Interviewer: The target is 2,3,4,5-tetrahydropyridine-2,6-dicarboxylate N-acetyltransferase, with this sequence: MKTPEIAESVFVAPDAVILGDVHIGEDCSIWFHTVIRAEDASVRIGEGTNIQDNSVVHVDKGHPVTIGNQVTVGHGAIIHGCRIGDNTLIGMGAILLNGAVIGKNCIIGAGALVTQNTIVPDNSMVIGSPASVKRQVLEREVESNCRNAEIYIKEGKDYADFFRKKQ

The starting nanobody, numbered sequentially along its chain, is: ELQLVESGGGLVQAGGSLTVSCAASGFTPKASIMHWSRQAPGKERELVATIFRRDHTIYADTVKGRFTISRDNAKNTLYLQMNSLKPEDTAMYYCARFVYSGTFRTYWGQGTQVTVSG

The predicted pose of the binder on its target:
């Protein structure tokens, strides 16, 4: 099993579990009780992305996970074998299944179920179980996604410093 | 304070090209997002193109492949190159910057009119 490659600036909560072929870029934050496991395929996470409390990122053979830059993965989300574009927000408790491809600047609503092989175009607001595109996102929603990601970059650095000093 | 002024709009024939620009002046903190939006008469304003601090770009489906957003940080100027223009592209084009300076704020320009005939 490969050892994860995690950039130095990343905050990883003490009780997060990261195993296997995982790469995490600069300024990311991996929060409490999050599990990232890449035994049979890779997980690639860009820069400035936050994976919030109690989330799961997992793969299957032939179904790697890619998560872009400045993505927010809300509390308790399940990201399984799918691809997520830059500046997308994954609502808390959302479930994304194998082969789904989520574009850039999307909002996946809280509790949404994105079924296998679903293609969500850039700039989409997606809700429901099963999920469907409801409309295009607005300027203020793209800005809100960006604000959320930037806040978590700052908070991740603050928490990394906090836990470093406790050692 | 940060001020944004668009220019370069005008009348152009269908199939033609036009570049609109947006100059920033005053105190100019780095933007998290710079974007172009447009508003046609009787319609809601829609997002056209976005460029992020990390230089990735995103386009509305209606302009993808035809429009290009870019910036020149030395000149504090944002550009929108519009090719293969259609009458449906006729609108007031607005630039905006989403910036952090103690709080997050969006600054808008006054707009520049683009009219595509034919």
């Amino acid at each position: 099993m490969k050892t994860p490659e995690i950039a130095e600036s990343v905050f990883v909560a003490p009780d997060a579990v990261i195993l296997g072929d995982v790469h995490i870029g600069e300024d990311c934050s991996i929060w409490f009780h999050t599990v990232i496991r890449a035994e049979d395929a890779s997980v690639r996470i860009g820069e400035g992305t936050n994976i919030q409390d109690n989330s799961v990122v997992h793969v299957d053979k032939g179904h790697p996970v890619t998560i872009g830059n400045q993505v927010t993965v809300g509390h308790g989300a399940i990201i399984h074998g799918c691809r997520i574009g830059d500046n997308t927000l994954i609502g808390m408790g959302a479930i994304l299944l194998n082969g789904a491809v989520i574009g850039k600047n999307c909002i996946i609503g809280a509790g949404a179920l994105v079924t296998q092989n679903t293609i969500v175009p850039d700039n989409s607001m997606v809700i429901g179980s099963p999920a469907s595109v409801k409309r295009q996102v607005l300027e203020r929603e793209v800005e809100s996604n960006c604000r959320n990601a930037e806040i978590y970059i700052k908070e991740g650095k603050d928490y990394a410093d906090f836990f470093r000093k406790k050692q | 304070e940060l001020q944004l002024v668009e220019s370069g709009g005008g009348l152009v024939q269908a199939g033609g090209s036009l570049t609109v620009s947006c100059a920033a002046s005053g105190f100019t903190p780095k933007a998290s997002i710079m974007h172009w939006s447009r508003q046609a008469p009787g319609k809601e304003r829609e997002l056209v193109a976005t460029i992020f601090r990390r230089d990735h770009t995103i386009y509305a489906d209606t302009v993808k492949g035809r429009f290009t957003i870019s910036r020149d940080n030395a000149k504090n100027t944002l550009y929108l190159q519009m090719n293969s223009l259609k009458p449906e592209d006729t609108a007031m084009y607005y630039c905006a910057r989403f910036v952090y300076s103690g709080t997050f704020r969006t600054y808008w320009g006054q707009g520049t009119q683009v009219t595509v005939s034919g």

Designer: Every binding outcome here is computed from a predicted structure, and nothing is measured.

Interviewer: What does T106R do in the binder's CDR3?

Designer: T106 rests against the target's E143 and hydrogen-bonds to it. The mutant ranks far lower than the start and has no reliable pose. Arginine would complement the glutamate's charge, but it is probably too long for this spot.

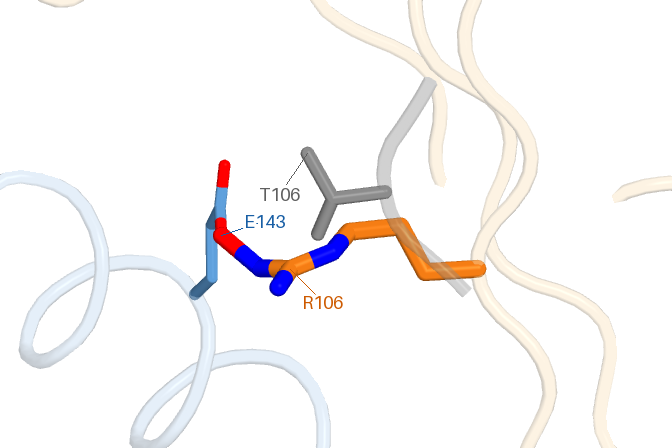
T106R beside target E143, with the old side chain gray, the new one orange and the target blue. Each close-up shows one of several predicted models, with close polar atoms joined by dashes; only those that persist from model to model count as bonds in the text.

Interviewer: And R54K, in CDR2?

Designer: R54 forms salt bridges with target D27 and E47. Computed binding goes down sharply, and the model cannot place the binder with confidence. Lysine keeps the positive charge, so the contacts offer no clear explanation.

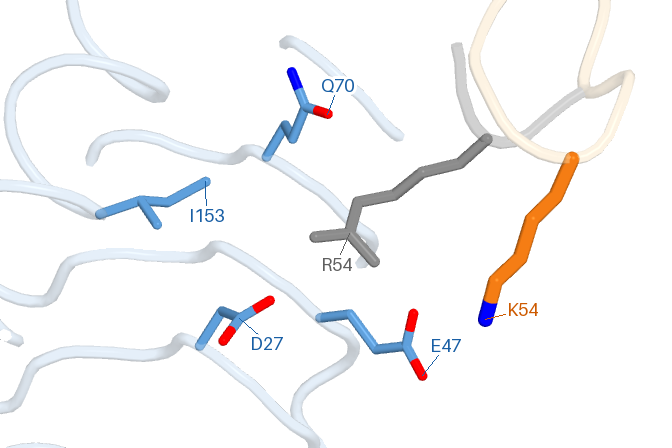
R54K laid onto the parent's pose, with target D27, E47, Q70 and I153.

Interviewer: How about S32W, in CDR1?

Designer: S32 hydrogen-bonds to E150 on a target helix. The replacement is predicted to be very damaging, leaving the complex uncertain. A bulky, rigid ring may not fit where the small hydroxyl sits.

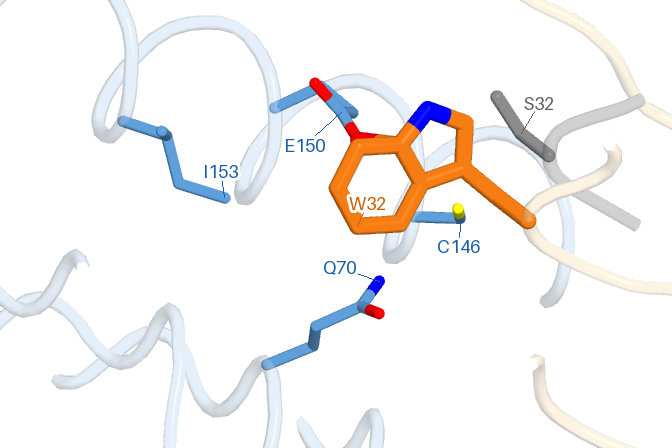
S32W with target Q70, C146, E150 and I153.

Interviewer: What happens next door with I33L?

Designer: I33 lies against V142, E143 and C146 on that helix. Leucine comes out ahead in the prediction, so this mutant becomes the parent sequence. It touches E143 and C146 but not V142. Moving the branch away from the backbone may ease the fit while keeping a hydrophobic side chain of the same size.

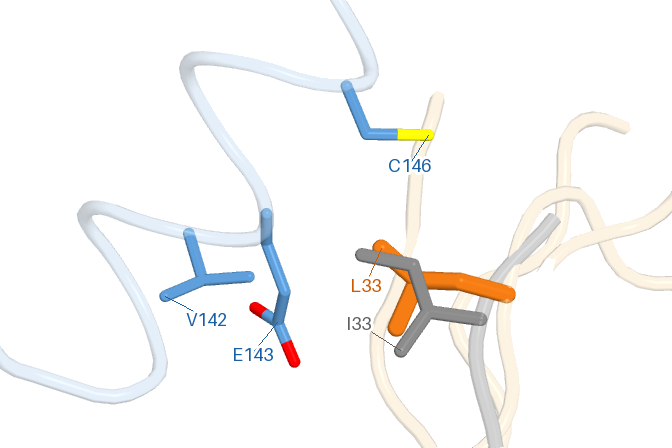
I33L with target V142, E143 and C146.

Interviewer: How does F98Y fare in CDR3?

Designer: F98 leans on target E143 and R147. The mutant ranks lower than the parent sequence. Tyrosine keeps both contacts and adds a hydrogen bond to R147, but that bond may not repay the cost of taking its hydroxyl out of water.

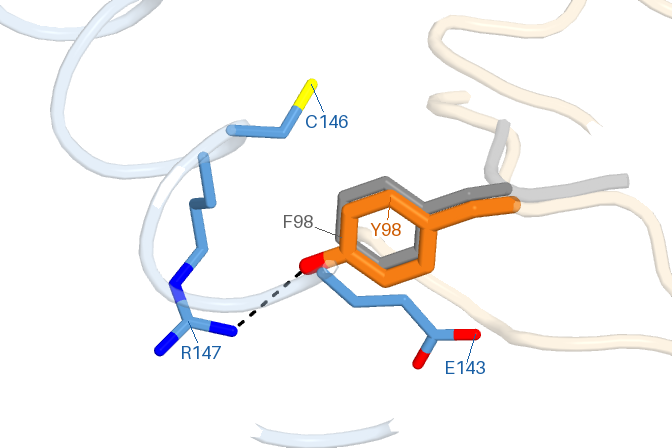
F98Y with target E143, C146 and R147.

Interviewer: What about L33Y?

Designer: L33 touches target E143 and C146. Tyrosine is expected to reduce affinity greatly, and no dependable pose emerges. The space against the helix probably cannot hold an aromatic ring.

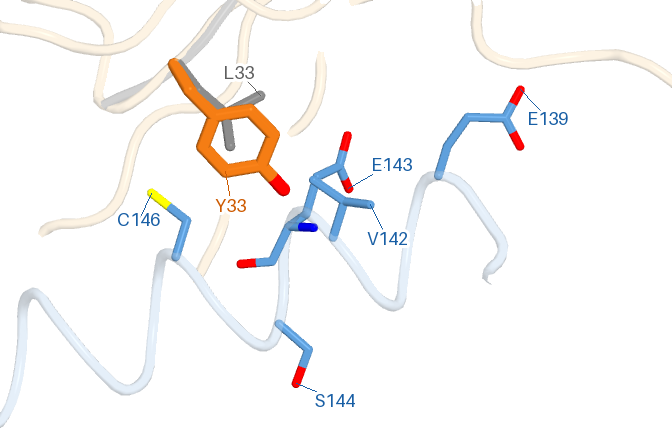
L33Y laid onto the parent's pose, near target V142, E143 and C146.

Interviewer: And F104V, in CDR3?

Designer: F104 sits against target R147. Computed binding goes far down. Valine still reaches R147, but presumably covers less of the arginine than a flat ring does.

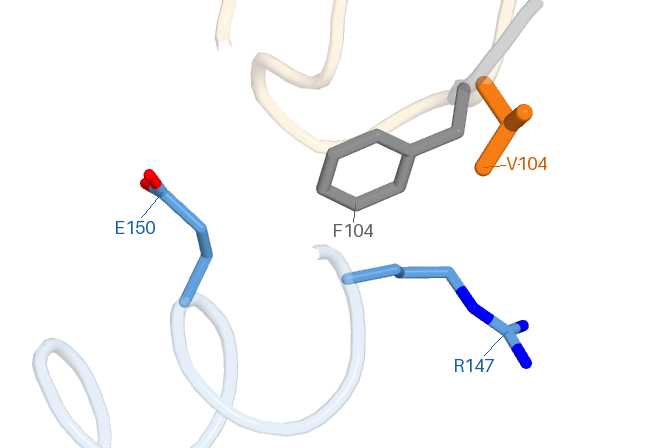
F104V with target R147 and E150.

Interviewer: What does I58L do in CDR2?

Designer: I58 contacts K104 and N105 in a target loop. This mutant comes out far behind in the prediction. Leucine keeps those contacts, but the binder's H35 and F52 lose their packing against target E139 and C146, respectively. The altered shape may shift how the whole binder sits.

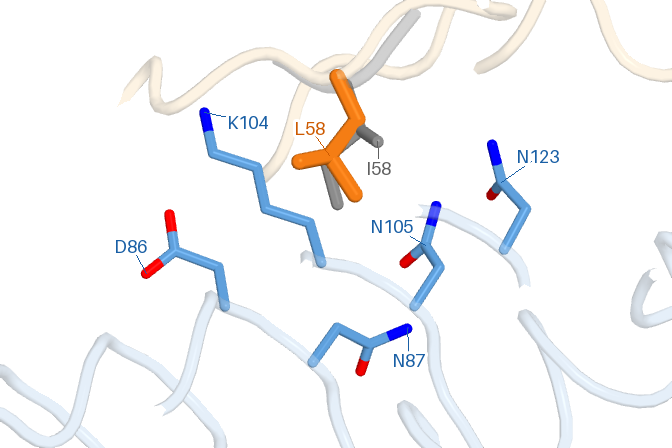
I58L with target D86, N87, K104, N105 and N123.

Interviewer: How about F98H?

Designer: The parent's phenylalanine lies along target E143 and R147. Histidine ranks much lower, with no trustworthy placement of the binder. Taken with tyrosine, this suggests that the position prefers a nonpolar ring.

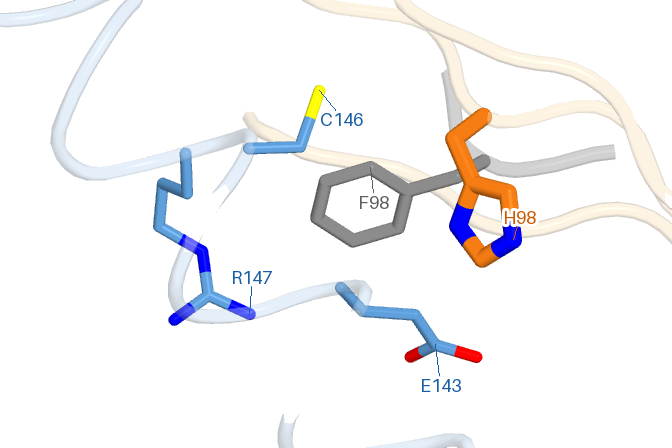
F98H with target E143, C146 and R147.

Interviewer: What happens with R54Q?

Designer: R54 rests on target D27 and pairs with the charges of D27 and E47. The replacement is predicted to be tolerated, with about the same rank, so the parent sequence stays. Glutamine hydrogen-bonds to target Q70 instead, and a close approach of like charges, binder D61 and target D122, disappears. The salt bridges appear dispensable.

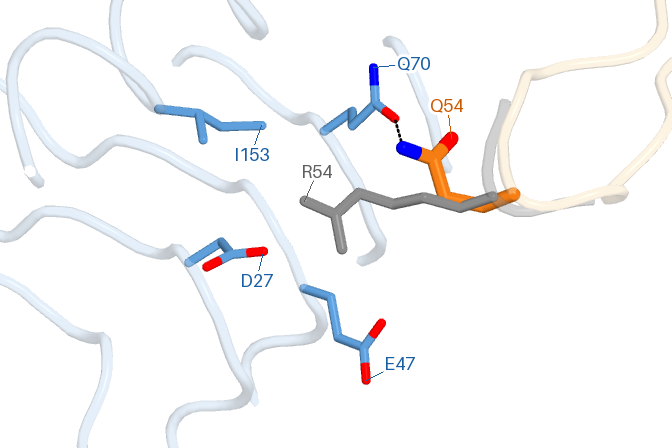
R54Q with target D27, E47, Q70 and I153.

Interviewer: And Y59L, also in CDR2?

Designer: Y59 only grazes target D122 and N123. Computed binding holds about level, and the replacement is not kept. Leucine makes a backbone hydrogen bond to N123, and binder L33 regains target V142. However, binder S37 loses its hydrogen bond to target E139, and binder R53 its salt bridge to target E150. These changes may cancel.

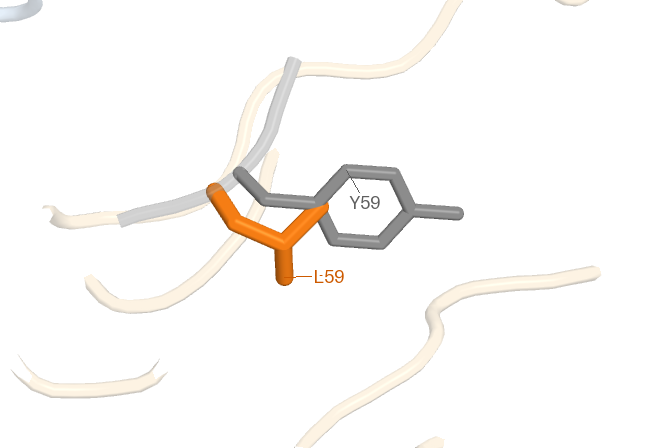
Y59L, with no target residue near enough to be drawn.

Interviewer: How does F104E fare?

Designer: F104's partner is target R147. Glutamate is predicted to be strongly damaging. It nevertheless keeps that contact and adds a salt bridge, while binder Y100 gains contacts with target R147 and I151. As with valine, losing the ring seems to matter most, and an opposite charge does not make up for it.

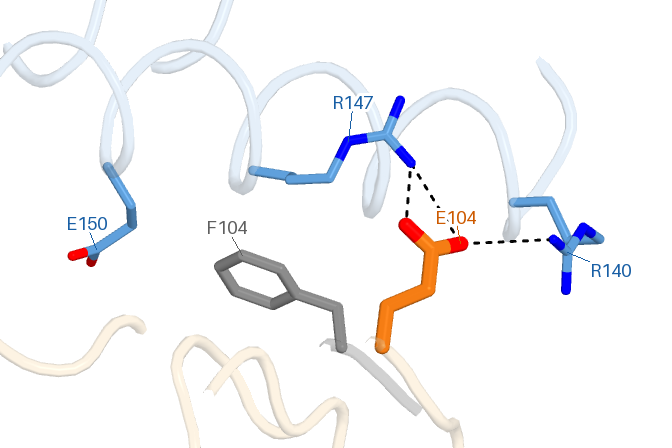
F104E with target R140, R147 and E150.

Interviewer: What about I58N?

Designer: Isoleucine lies against target K104 and N105. Asparagine is expected to enhance affinity, and it joins I33L in the parent sequence. It keeps both contacts, reaches target D122 and hydrogen-bonds to N123, so a small amide seems to suit these polar loops. Elsewhere, binder R54 settles against target E47 and binder H56 against target N69. Binder L33 trades target C146 for V142, and binder D61 no longer sits close to D122.

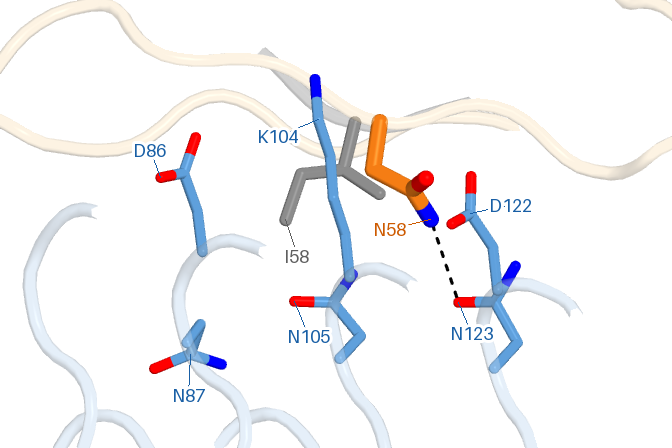
I58N with target K104, N105, D122 and N123.

Interviewer: And L33K?

Designer: L33 now touches target V142 and E143. The mutant falls far behind in the prediction, without a convincing pose. Despite the nearby glutamate, lysine probably puts a charge where compact hydrophobic packing is needed.

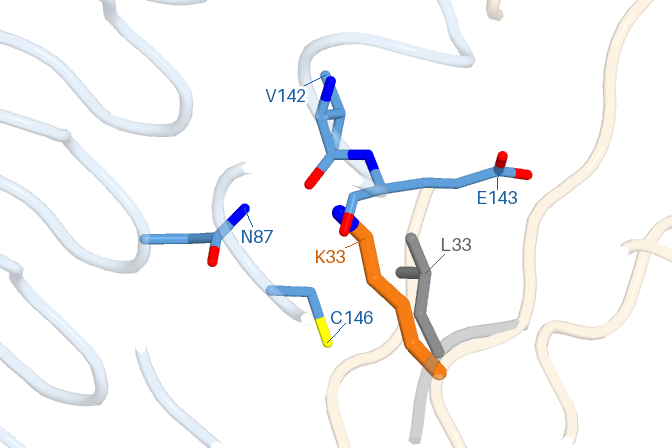
L33K laid onto the parent's pose, with target N87, V142, E143 and C146.

Interviewer: What does T106M do?

Designer: T106 still touches and hydrogen-bonds to target E143. Computed binding goes down steeply, and the binder's position is uncertain. Methionine, like arginine, is longer and lacks the hydroxyl, which suggests a need for a short hydrogen-bonding side chain.

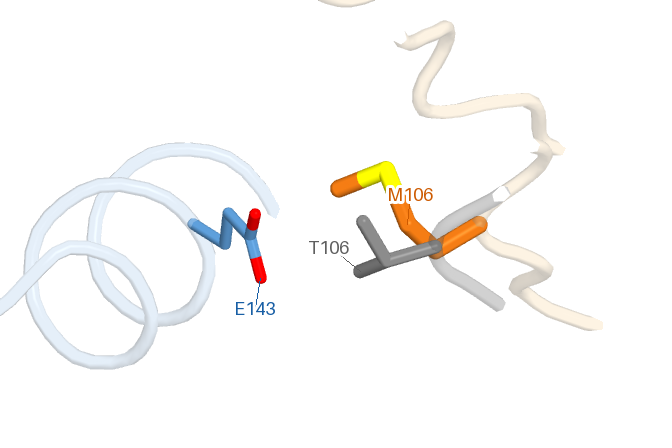
T106M beside target E143.

Interviewer: How about F52M, in CDR2?

Designer: F52 contacts target N87 and C146. Methionine ranks higher and is carried into the parent sequence. It touches target Q70 and N87, while both it and binder F98 let go of C146. A flexible chain may follow this loop surface better than a rigid ring.

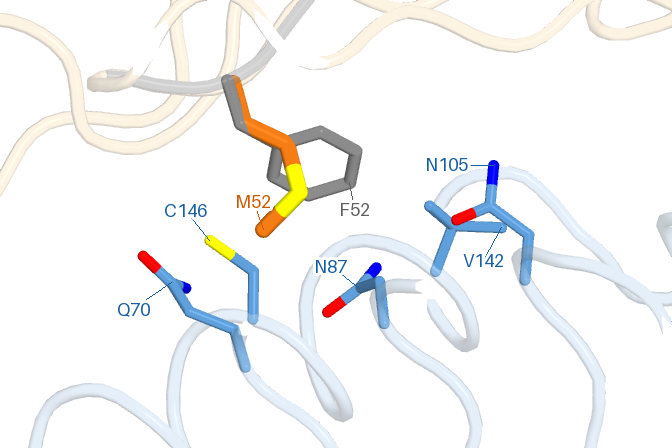
F52M with target Q70, N87, N105, V142 and C146.

Interviewer: What happens with R54G?

Designer: R54 rests against target D27 and E47, forming salt bridges with both. The mutant comes out about even in the prediction and is not adopted. Glycine makes no persistent target contact. Together with glutamine, this implies that the arginine adds little overall, leaving lysine's result unexplained.

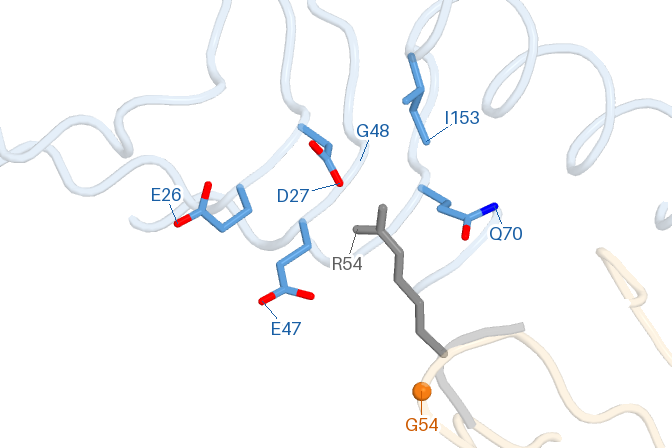
R54G with target E26, D27, E47, G48 and Q70.

Interviewer: And S32K?

Designer: S32 retains its hydrogen bond to target E150. Lysine is predicted to be tolerated without a clear gain, so serine stays. The lysine lies against E150 and forms a salt bridge with it. Binder M52 and F98 gain target C146 and binder R53 gains target Q70, while binder R54 loses its bridge to target D27. A flexible chain can apparently find room where tryptophan cannot.

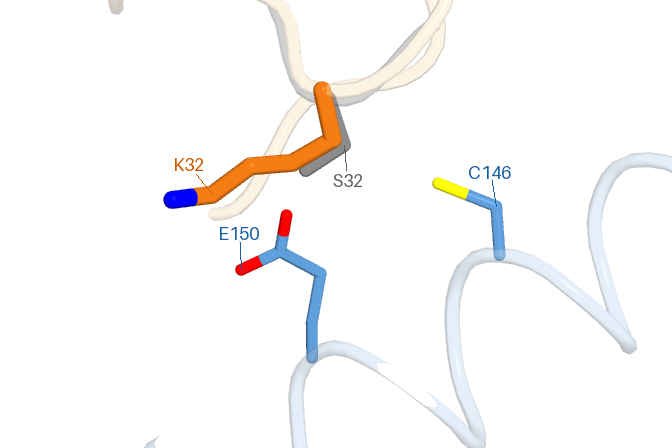
S32K with target C146 and E150.

Interviewer: Which design ranks highest overall?

Designer: I33L+F52M+I58N ranks far higher than the start and has a confidently predicted interface. Its sequence is: ELQLVESGGGLVQAGGSLTVSCAASGFTPKASLMHWSRQAPGKERELVATIMRRDHTNYADTVKGRFTISRDNAKNTLYLQMNSLKPEDTAMYYCARFVYSGTFRTYWGQGTQVTVSG

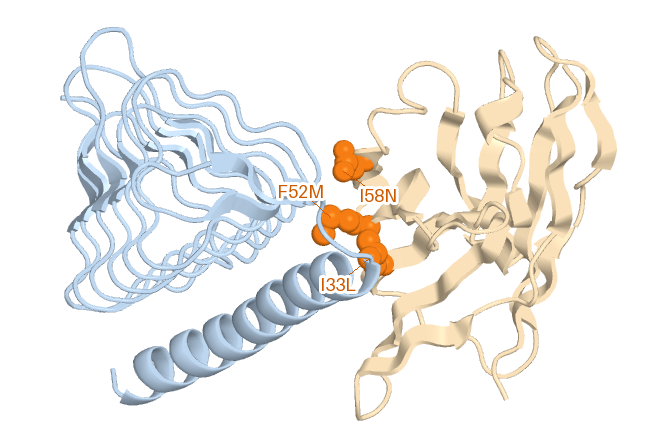
The whole complex, target pale blue and binder pale orange, with I33L+F52M+I58N as orange spheres.

Interviewer: What does this target want from a binder?

Designer: Along the target helix from E139 to E150, the predictions favor closely fitted binder side chains: leucine at 33 against V142 and E143, threonine at 106 bonding to E143, and phenylalanines at 98 and 104 against R147. Binder H35 also bonds to E143, and framework residues S37, R45, L47 and W108 surround E139, though no mutant tests them.

Against the target's loops, the predictions favor flexible methionine at binder position 52 and polar asparagine at 58. There is some freedom at 32 for lysine, at 54 for glutamine or glycine, and at 59 for leucine.

They argue against tryptophan at 32, aromatic or charged side chains at 33, lysine at 54, leucine at 58, polar rings at 98, losing the ring at 104 and long side chains at 106. On this charged surface, modelled binding seems to depend more on shape than on added salt bridges.